# Substitutions in a nanobody against an HPt domain-containing protein

The target, an HPt domain-containing protein from Flavobacteriales: MVKTTYKHIDLNSLRENTFGNIPIEREIMHLFIDMVEDYIAILDKELPNKNWQELYDATHKIKPNVSMFGIYSLESIIVELENSFRNEENLERIEETAYVVLCAFKEIKEEVQLELNSMQNE

The starting nanobody, numbered sequentially along its chain: QVQLQESGGGLVQPGGSLRLSCAASGFTLSTYSTSWVRQAPGEGREWVSGITSIDDSEDYADSVKGRFTIARDNVKNTLYLLMDSLKSDDTAVYYCAKLNILDFVLSGGPLFSWGQGTQVTVSS

Predicted structure:
């Protein structure tokens, strides 16, 4: 088996919590992909409409998954974005920051899908 | 609140059979994924078998396939593990577990709610 090193995700914590149980990991990864798709859709829709509360709620909801999937590159940025939405601060940069997060989550979704595909072949 | 109470362990000879029971209270077994997990002396916990809540599909670790059967009685709200052809390697404390997958994913809470376990010893 080739161990895949990903750009964004680090699965060590998830693997410890699940005892390496493939069916449990698969169910968790499917739910995560659904949450990421919803988050991406909310960012795409609500940023142009400046619906700061909806954007805050969605960012707050996805934030625990950053730690859970070992996405260390997003830890500070997701907190910054969440605070900007909650406090309506840094508005001149908020779209740029959200776009960085959006692109990162699209890549993260692909990484998790790739891991899911490799688990089916094992 | 959520409680899981295992029973049915004991001492058995190699090749023997046992039935473990897990009485659940504080939740309905059929609405949650549930599992048996075991821990042998000096080792980490090993997932043994489970039933998913989505489609009631059953799954087994390779080490027990063909020898163990998981079952659920929704009237008694009880999970079973029927163990046949027991080997010395099956000696362990067996735990019943409720999976809290949504809570784990949404808020990072504990993935499992555990019972206290029942000892199975396979020895001549």
């Amino acid at each position: 088996m080739v161990k895949t090193t990903y750009k964004h995700i680090d699965l060590n914590s998830l693997r410890e919590n699940t005892f390496g149980n493939i069916p449990i990991e698969r169910e968790i990864m499917h739910l995560f992909i659904d949450m990421v798709e919803d988050y991406i859709a909310i960012l795409d829709k609500e940023l142009p409409n400046k619906n700061w509360q909806e954007l805050y709620d969605a960012t707050h909801k996805i934030k625990p998954n950053v730690s859970m999937f070992g996405i260390y590159s997003l830890e500070s940025i997701i907190v910054e974005l969440e605070n900007s939405f909650r406090n309506e601060e840094n508005l001149e940069r908020i779209e740029e920051t959200a776009y960085v997060v959006l692109c990162a989550f699209k890549e993260i979704k692909e990484e998790v899908q790739l891991e899911l595909n490799s688990m089916q072949n094992e | 609140q959520v409680q899981l109470q295992e029973s049915g362990g004991g001492l058995v000879q190699p090749g023997g059979s046992l039935r473990l029971s897990c009485a659940a209270s504080g939740f309905t077994l059929s609405t949650y994924s549930t599992s048996w997990v075991r821990q042998a002396p000096g080792e980490g916990r090993e997932w043994v078998s489970g039933i998913t809540s989505i489609d009631d599909s059953e799954d087994y670790a390779d080490s027990v396939k063909g020898r163990f059967t998981i079952a659920r009685d929704n009237v008694k709200n009880t999970l079973y593990l029927l163990m046949d052809s027991l080997k010395s390697d099956d000696t362990a404390v067996y735990y019943c577990a409720k999976l809290n997958i949504l809570d784990f994913v949404l808020s990072g809470g504990p993935l499992f709610s555990w019972g206290q376990g029942t000892q199975v010893t396979v020895s001549s």

All structures and binding outcomes here come from computation rather than measurement.

## 1. Position 52

What happens if we change the binder's threonine 52 to arginine, in CDR2? The result is a predicted gain, and Arg52 is carried forward. Thr52 has no stable contact with the target, while the longer arginine just reaches target Glu27. Attraction between their opposite charges may explain the benefit.

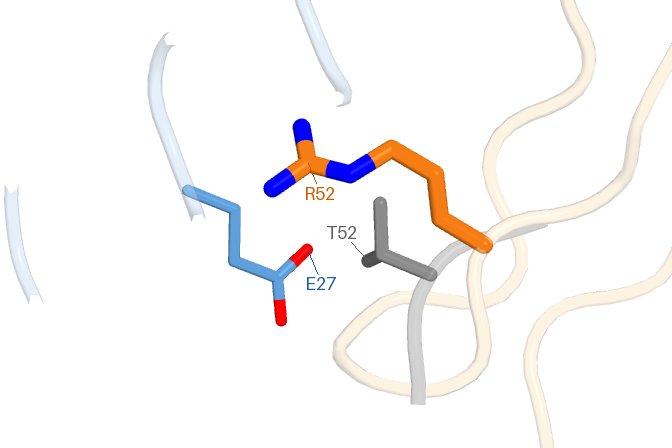
Threonine 52 to arginine beside target Glu27, with the old side chain gray, the new one orange and the target's residues blue. In every panel, a dashed line is a polar contact in that particular model; the discussion ignores those that don't recur across predictions.

## 2. Position 101

And isoleucine 101 to arginine, in CDR3? This mutant is predicted to bind far more weakly than the best design so far, so Ile101 stays. The isoleucine rests against target Glu27, which might seem a good partner for arginine. Yet the mutant cannot be placed reliably on the target, leaving no contacts to explain the loss.

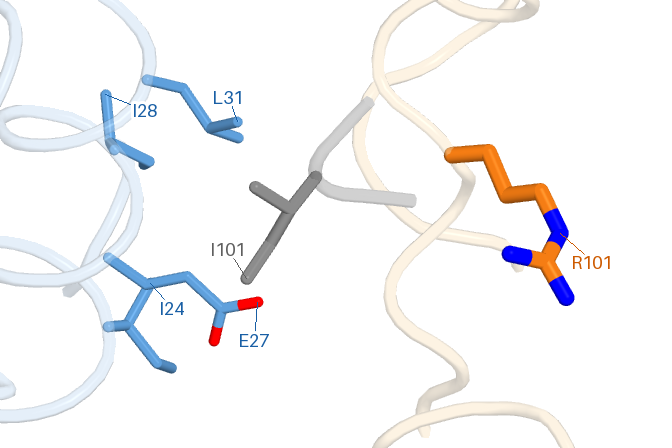
Isoleucine 101 to arginine, laid onto the earlier design's pose, with target Ile24, Glu27, Ile28 and Leu31.

## 3. Positions 107 and 108

How does CDR3 respond to serine 107 to aspartate with glycine 108 to arginine? The pair is expected to reduce affinity and is dropped. Both original residues graze target Pro64. Asp107 finds no lasting partner, while Arg108 lies against Pro64 but also near target Lys63, where repulsion between positive charges may outweigh the closer fit.

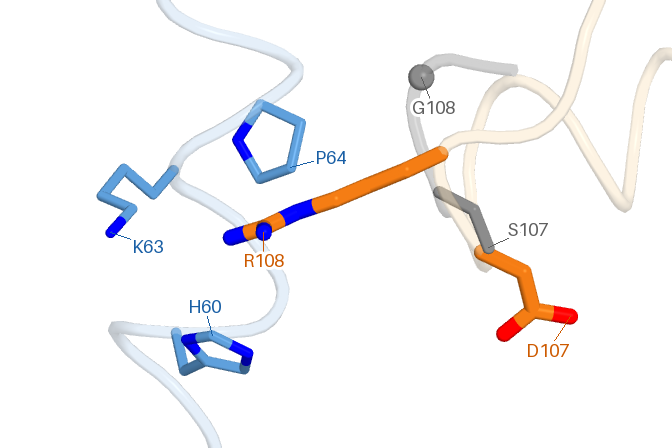
Serine 107 to aspartate and glycine 108 to arginine, with target His60, Lys63 and Pro64.

## 4. Positions 104 and 112

What comes of adding hydroxyls in CDR3, through phenylalanine 104 to tyrosine and phenylalanine 112 to tyrosine? Together they are predicted to improve binding, and both are kept.

Tyr104 retains the ring's contacts with target Leu14, Ile28 and Met68, and hydrogen-bonds to target Asn17, which phenylalanine only lay against. Tyr112 stays on target Phe19 and adds a hydrogen bond to the backbone of target Thr18. The hydroxyls seem to find polar partners while the rings keep their nonpolar ones.

Elsewhere, binder Ser35 gains a hydrogen bond to target Asn21, and binder Trp47 settles against Phe19 with a bond between their backbones, although binder Ile101 loses its contact with target Glu27. Neither tyrosine can be credited alone.

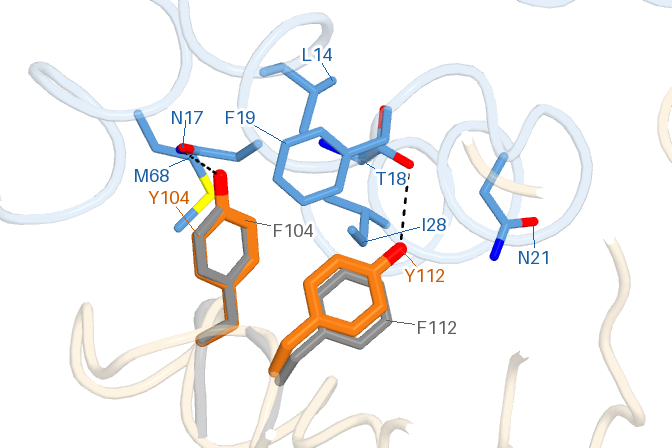
Phenylalanine 104 to tyrosine and phenylalanine 112 to tyrosine, with target Leu14, Asn17, Thr18, Phe19, Asn21, Ile28 and Met68.

## 5. Positions 106 and 111

Where do leucine 106 to glutamine and leucine 111 to isoleucine take us? The mutant scores far below the best design so far, and both CDR3 leucines remain. Leu106 touches target Met35, whereas the polar Gln106 holds no consistent contact. Leu111 meets target Thr18 and Ile28, but Ile111 meets target Asn17 instead. Binder Tyr104 also loses target Leu14, so poorer hydrophobic packing is a plausible cause.

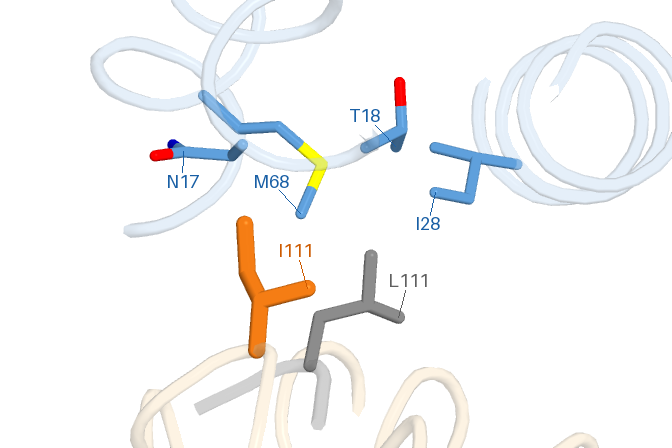
Leucine 111 to isoleucine, with target Asn17, Thr18, Ile28 and Met68.

## 6. Positions 54 and 105

What would you expect from isoleucine 54 to glutamate in CDR2, with valine 105 to leucine in CDR3? This mutant is predicted to bind more tightly and becomes the best design so far. Val105 contacts target Ile28 and Leu31. The longer Leu105 contacts Leu31 and target Met35, which binder Leu106 gives up, and preserves the hydrogen bond from its backbone to target Asn65.

Ile54 only brushes target Glu27, and Glu54 brings a like charge near it, which hardly explains a gain. A better fit of leucine against the target's helices seems likelier, but the substitutions are not tested apart.

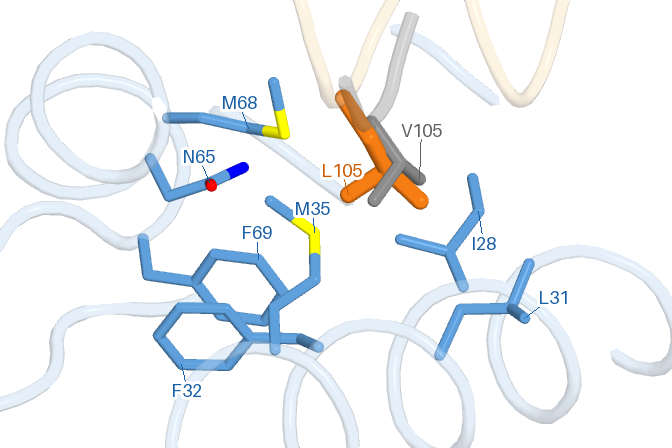
Valine 105 to leucine, with target residues including Ile28, Leu31, Met35 and Asn65.

## 7. Positions 33 and 105

How about serine 33 to aspartate in CDR1, with leucine 105 to isoleucine? Predicted binding is essentially unchanged, and neither is adopted. Ser33 skims target Ile24 and Glu27, while Asp33 sits against Ile24. Ile105 keeps leucine's contacts with target Leu31, Met35 and Asn65 and adds target Phe32 and Met68. The site appears to accept either isomer, and extra contacts need not bring a gain.

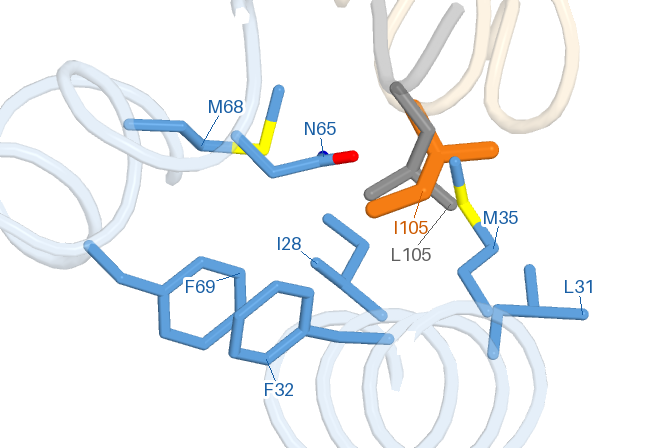
Leucine 105 to isoleucine, with target residues including Leu31, Phe32, Met35, Asn65 and Met68.

## 8. Positions 59 and 112

What if we combine aspartate 59 to glutamate, in CDR2, with tyrosine 112 to alanine? We get a predicted loss and keep neither. Either acid at 59 lies against target Pro23. Alanine, however, gives up the tyrosine's packing against target Thr18 and Phe19 and its hydrogen bonds to the Thr18 backbone and target Asn21. Binder Tyr104 also loses its bond to target Asn17. Removal of the ring is the more probable cause.

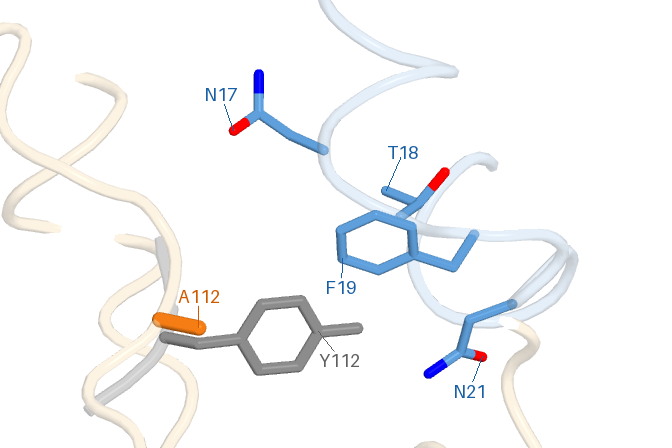
Tyrosine 112 to alanine, with target Asn17, Thr18, Phe19 and Asn21.

## 9. Positions 99 and 104

How do leucine 99 to asparagine and tyrosine 104 to serine fare in CDR3? They are predicted to impair binding severely and are discarded. Leu99 leans on target Ile24, which Asn99 scarcely reaches. Ser104 makes only glancing contact with target Pro64 and Met68, abandoning target Leu14, Ile28 and Asn17. Both substitutions put smaller, polar groups at a largely nonpolar surface, and either could contribute.

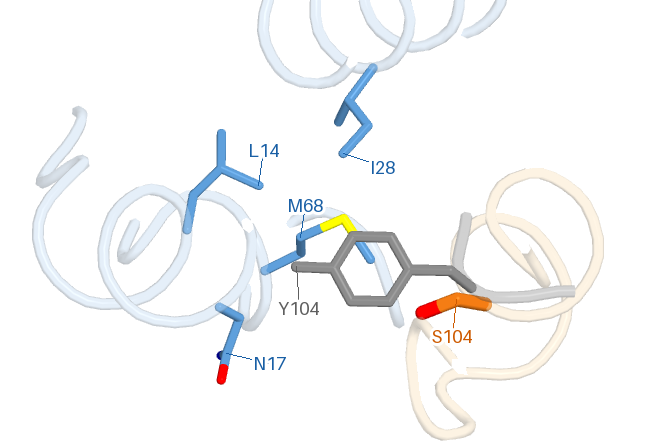
Tyrosine 104 to serine, with target Leu14, Asn17, Ile28 and Met68.

## 10. Position 104

What does tyrosine 104 to lysine do on its own? It brings a large predicted loss, so Tyr104 stays. Lysine still meets target Met68, but lacks the ring's contacts with target Leu14 and Ile28 and the hydrogen bond to target Asn17. A slender, charged chain apparently cannot cover this patch as a broad ring does.

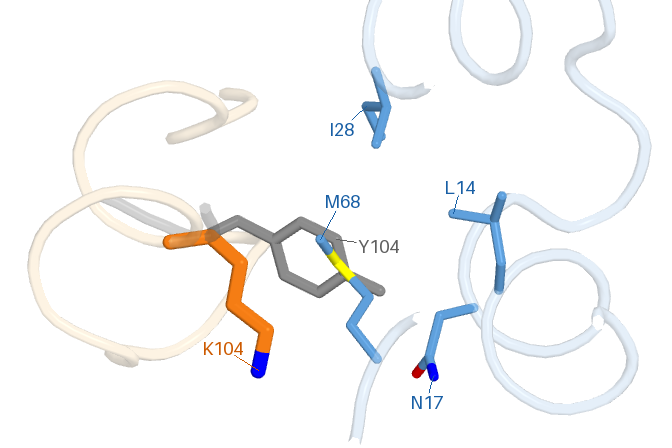
Tyrosine 104 to lysine, with target Leu14, Asn17, Ile28 and Met68.

## 11. Positions 52 and 99

Which way does binding move with arginine 52 to methionine and leucine 99 to histidine? The mutant is predicted to bind more weakly and is set aside. In the best design so far, Arg52 forms a salt bridge with target Glu27. Neutral Met52 cannot, and lies against target Pro23 instead. His99 keeps leucine's contact with target Ile24, so the missing salt bridge is the clearer explanation, though histidine's polarity may also matter.

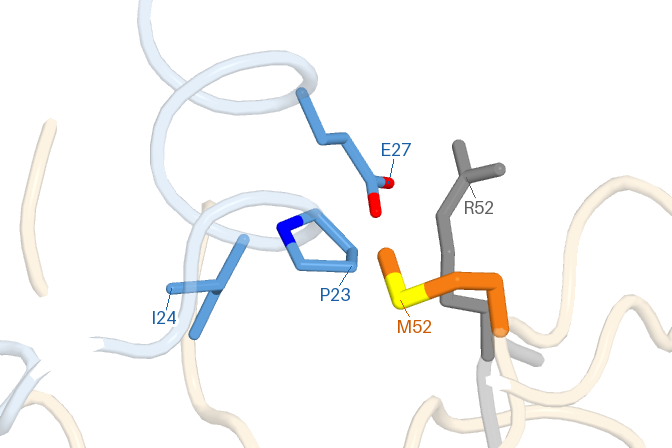
Arginine 52 to methionine, with target Pro23, Ile24 and Glu27.

## 12. Positions 52 and 106

And arginine 52 to serine, paired with leucine 106 to threonine? These are expected to reduce affinity sharply, and neither is retained. Ser52 has only a faint contact with target Glu27 in place of the salt bridge. Leu106 by now rests along target Lys61, whereas Thr106 merely skirts target Met35, Lys61 and Pro64. Both replacements may be too short to engage their partners.

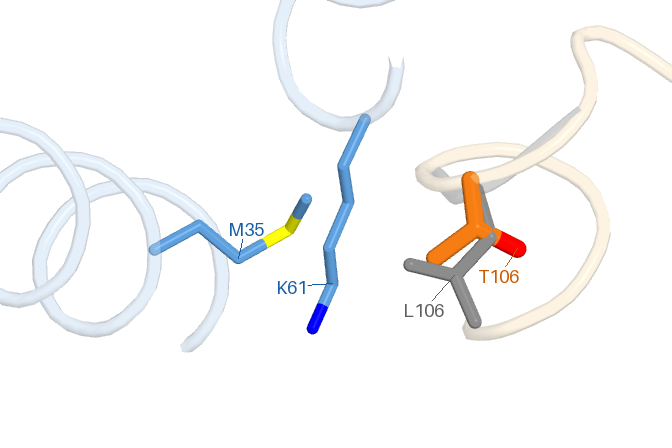
Leucine 106 to threonine, with target Met35 and Lys61.

## 13. Position 105

What follows from leucine 105 to aspartate? This mutant scores far below the best design so far, which keeps Leu105. Leucine nestles against target Leu31 and Met35, while aspartate yields no dependable model of the complex. Its contacts are therefore unknown, but burying a charge among those nonpolar side chains would probably be costly.

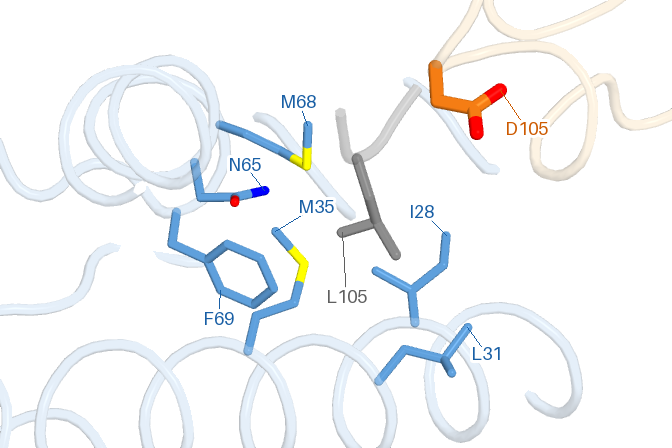
Leucine 105 to aspartate, laid onto the earlier design's pose, with target residues including Leu31, Met35 and Asn65.

## 14. Position 104

How does a different ring behave, with tyrosine 104 to tryptophan? The substitution is predicted to impair binding and is not kept. Trp104 still covers target Leu14, Ile28 and Met68, but makes no hydrogen bond to target Asn17. Binder Tyr112 also switches its bond from the backbone of target Thr18 to that of Asn17. The preserved packing may be why the loss is milder than with lysine.

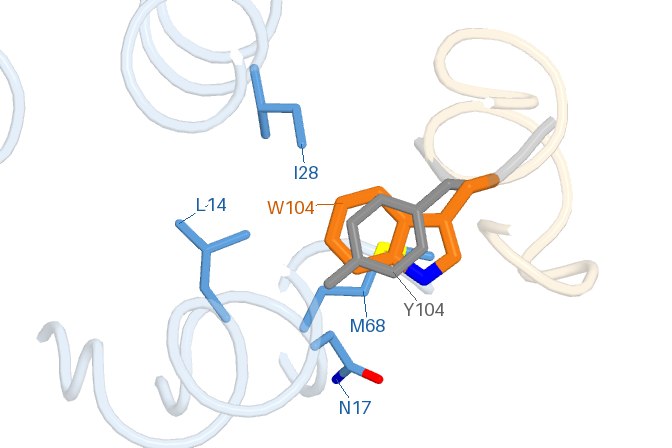
Tyrosine 104 to tryptophan, with target Leu14, Asn17, Ile28 and Met68.

## 15. Positions 54 and 104

What do you make of glutamate 54 to lysine with tyrosine 104 to valine? The outcome is a large predicted loss, and both are rejected. Lys54 removes the like charge beside target Glu27 but hardly contacts it. Val104 retains target Met68 while losing target Leu14, Ile28 and Asn17. Any electrostatic relief seems to be outweighed by the missing tyrosine.

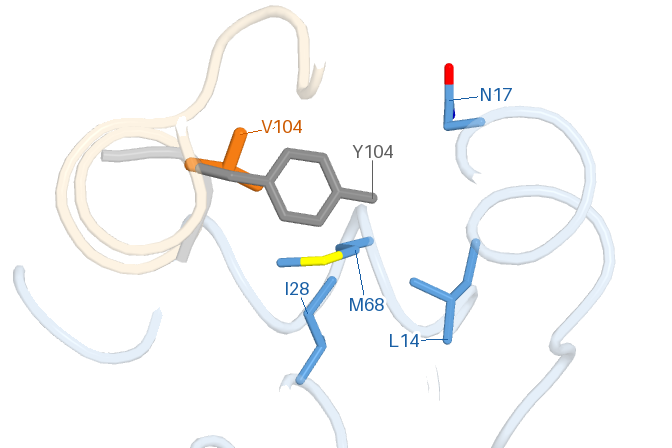
Tyrosine 104 to valine, with target Leu14, Asn17, Ile28 and Met68.

## What the target wants from a binder

The best design overall is mutant 6, which carries Arg52, Glu54, Tyr104, Leu105 and Tyr112. Its interface is modelled with confidence, and it is predicted to bind far more tightly than the starting nanobody.

Its sequence: QVQLQESGGGLVQPGGSLRLSCAASGFTLSTYSTSWVRQAPGEGREWVSGIRSEDDSEDYADSVKGRFTIARDNVKNTLYLLMDSLKSDDTAVYYCAKLNILDYLLSGGPLYSWGQGTQVTVSS

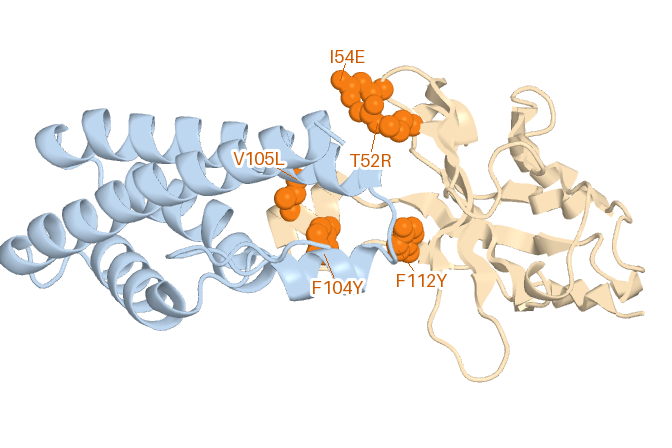
The final complex, with the target pale blue, the binder pale orange and side chains that differ from the start as orange spheres.

The predictions favor a largely hydrophobic CDR3 against the target's helices. Binder position 104 does best with tyrosine, which both covers target Leu14, Ile28 and Met68 and bonds to target Asn17. Position 105 suits an aliphatic side chain, such as leucine or isoleucine, against target Leu31 and Met35. Binder Ile101 is worth preserving, as are Leu99, Leu106 and Leu111, though the evidence for these leucines comes from paired substitutions.

Around that core, the predictions favor tyrosine at 112, bonding to target Thr18 and Asn21 and joining framework Arg45, Trp47 and Trp114 at the target's loop residue Phe19. They also favor arginine at 52, opposite target Glu27. Binder Glu54 has no demonstrated benefit of its own.

They disfavor the charges tried within the core (Arg101, Lys104 and Asp105), small replacements for either tyrosine, the bulkier tryptophan at 104, and possibly a positive charge near target Lys63.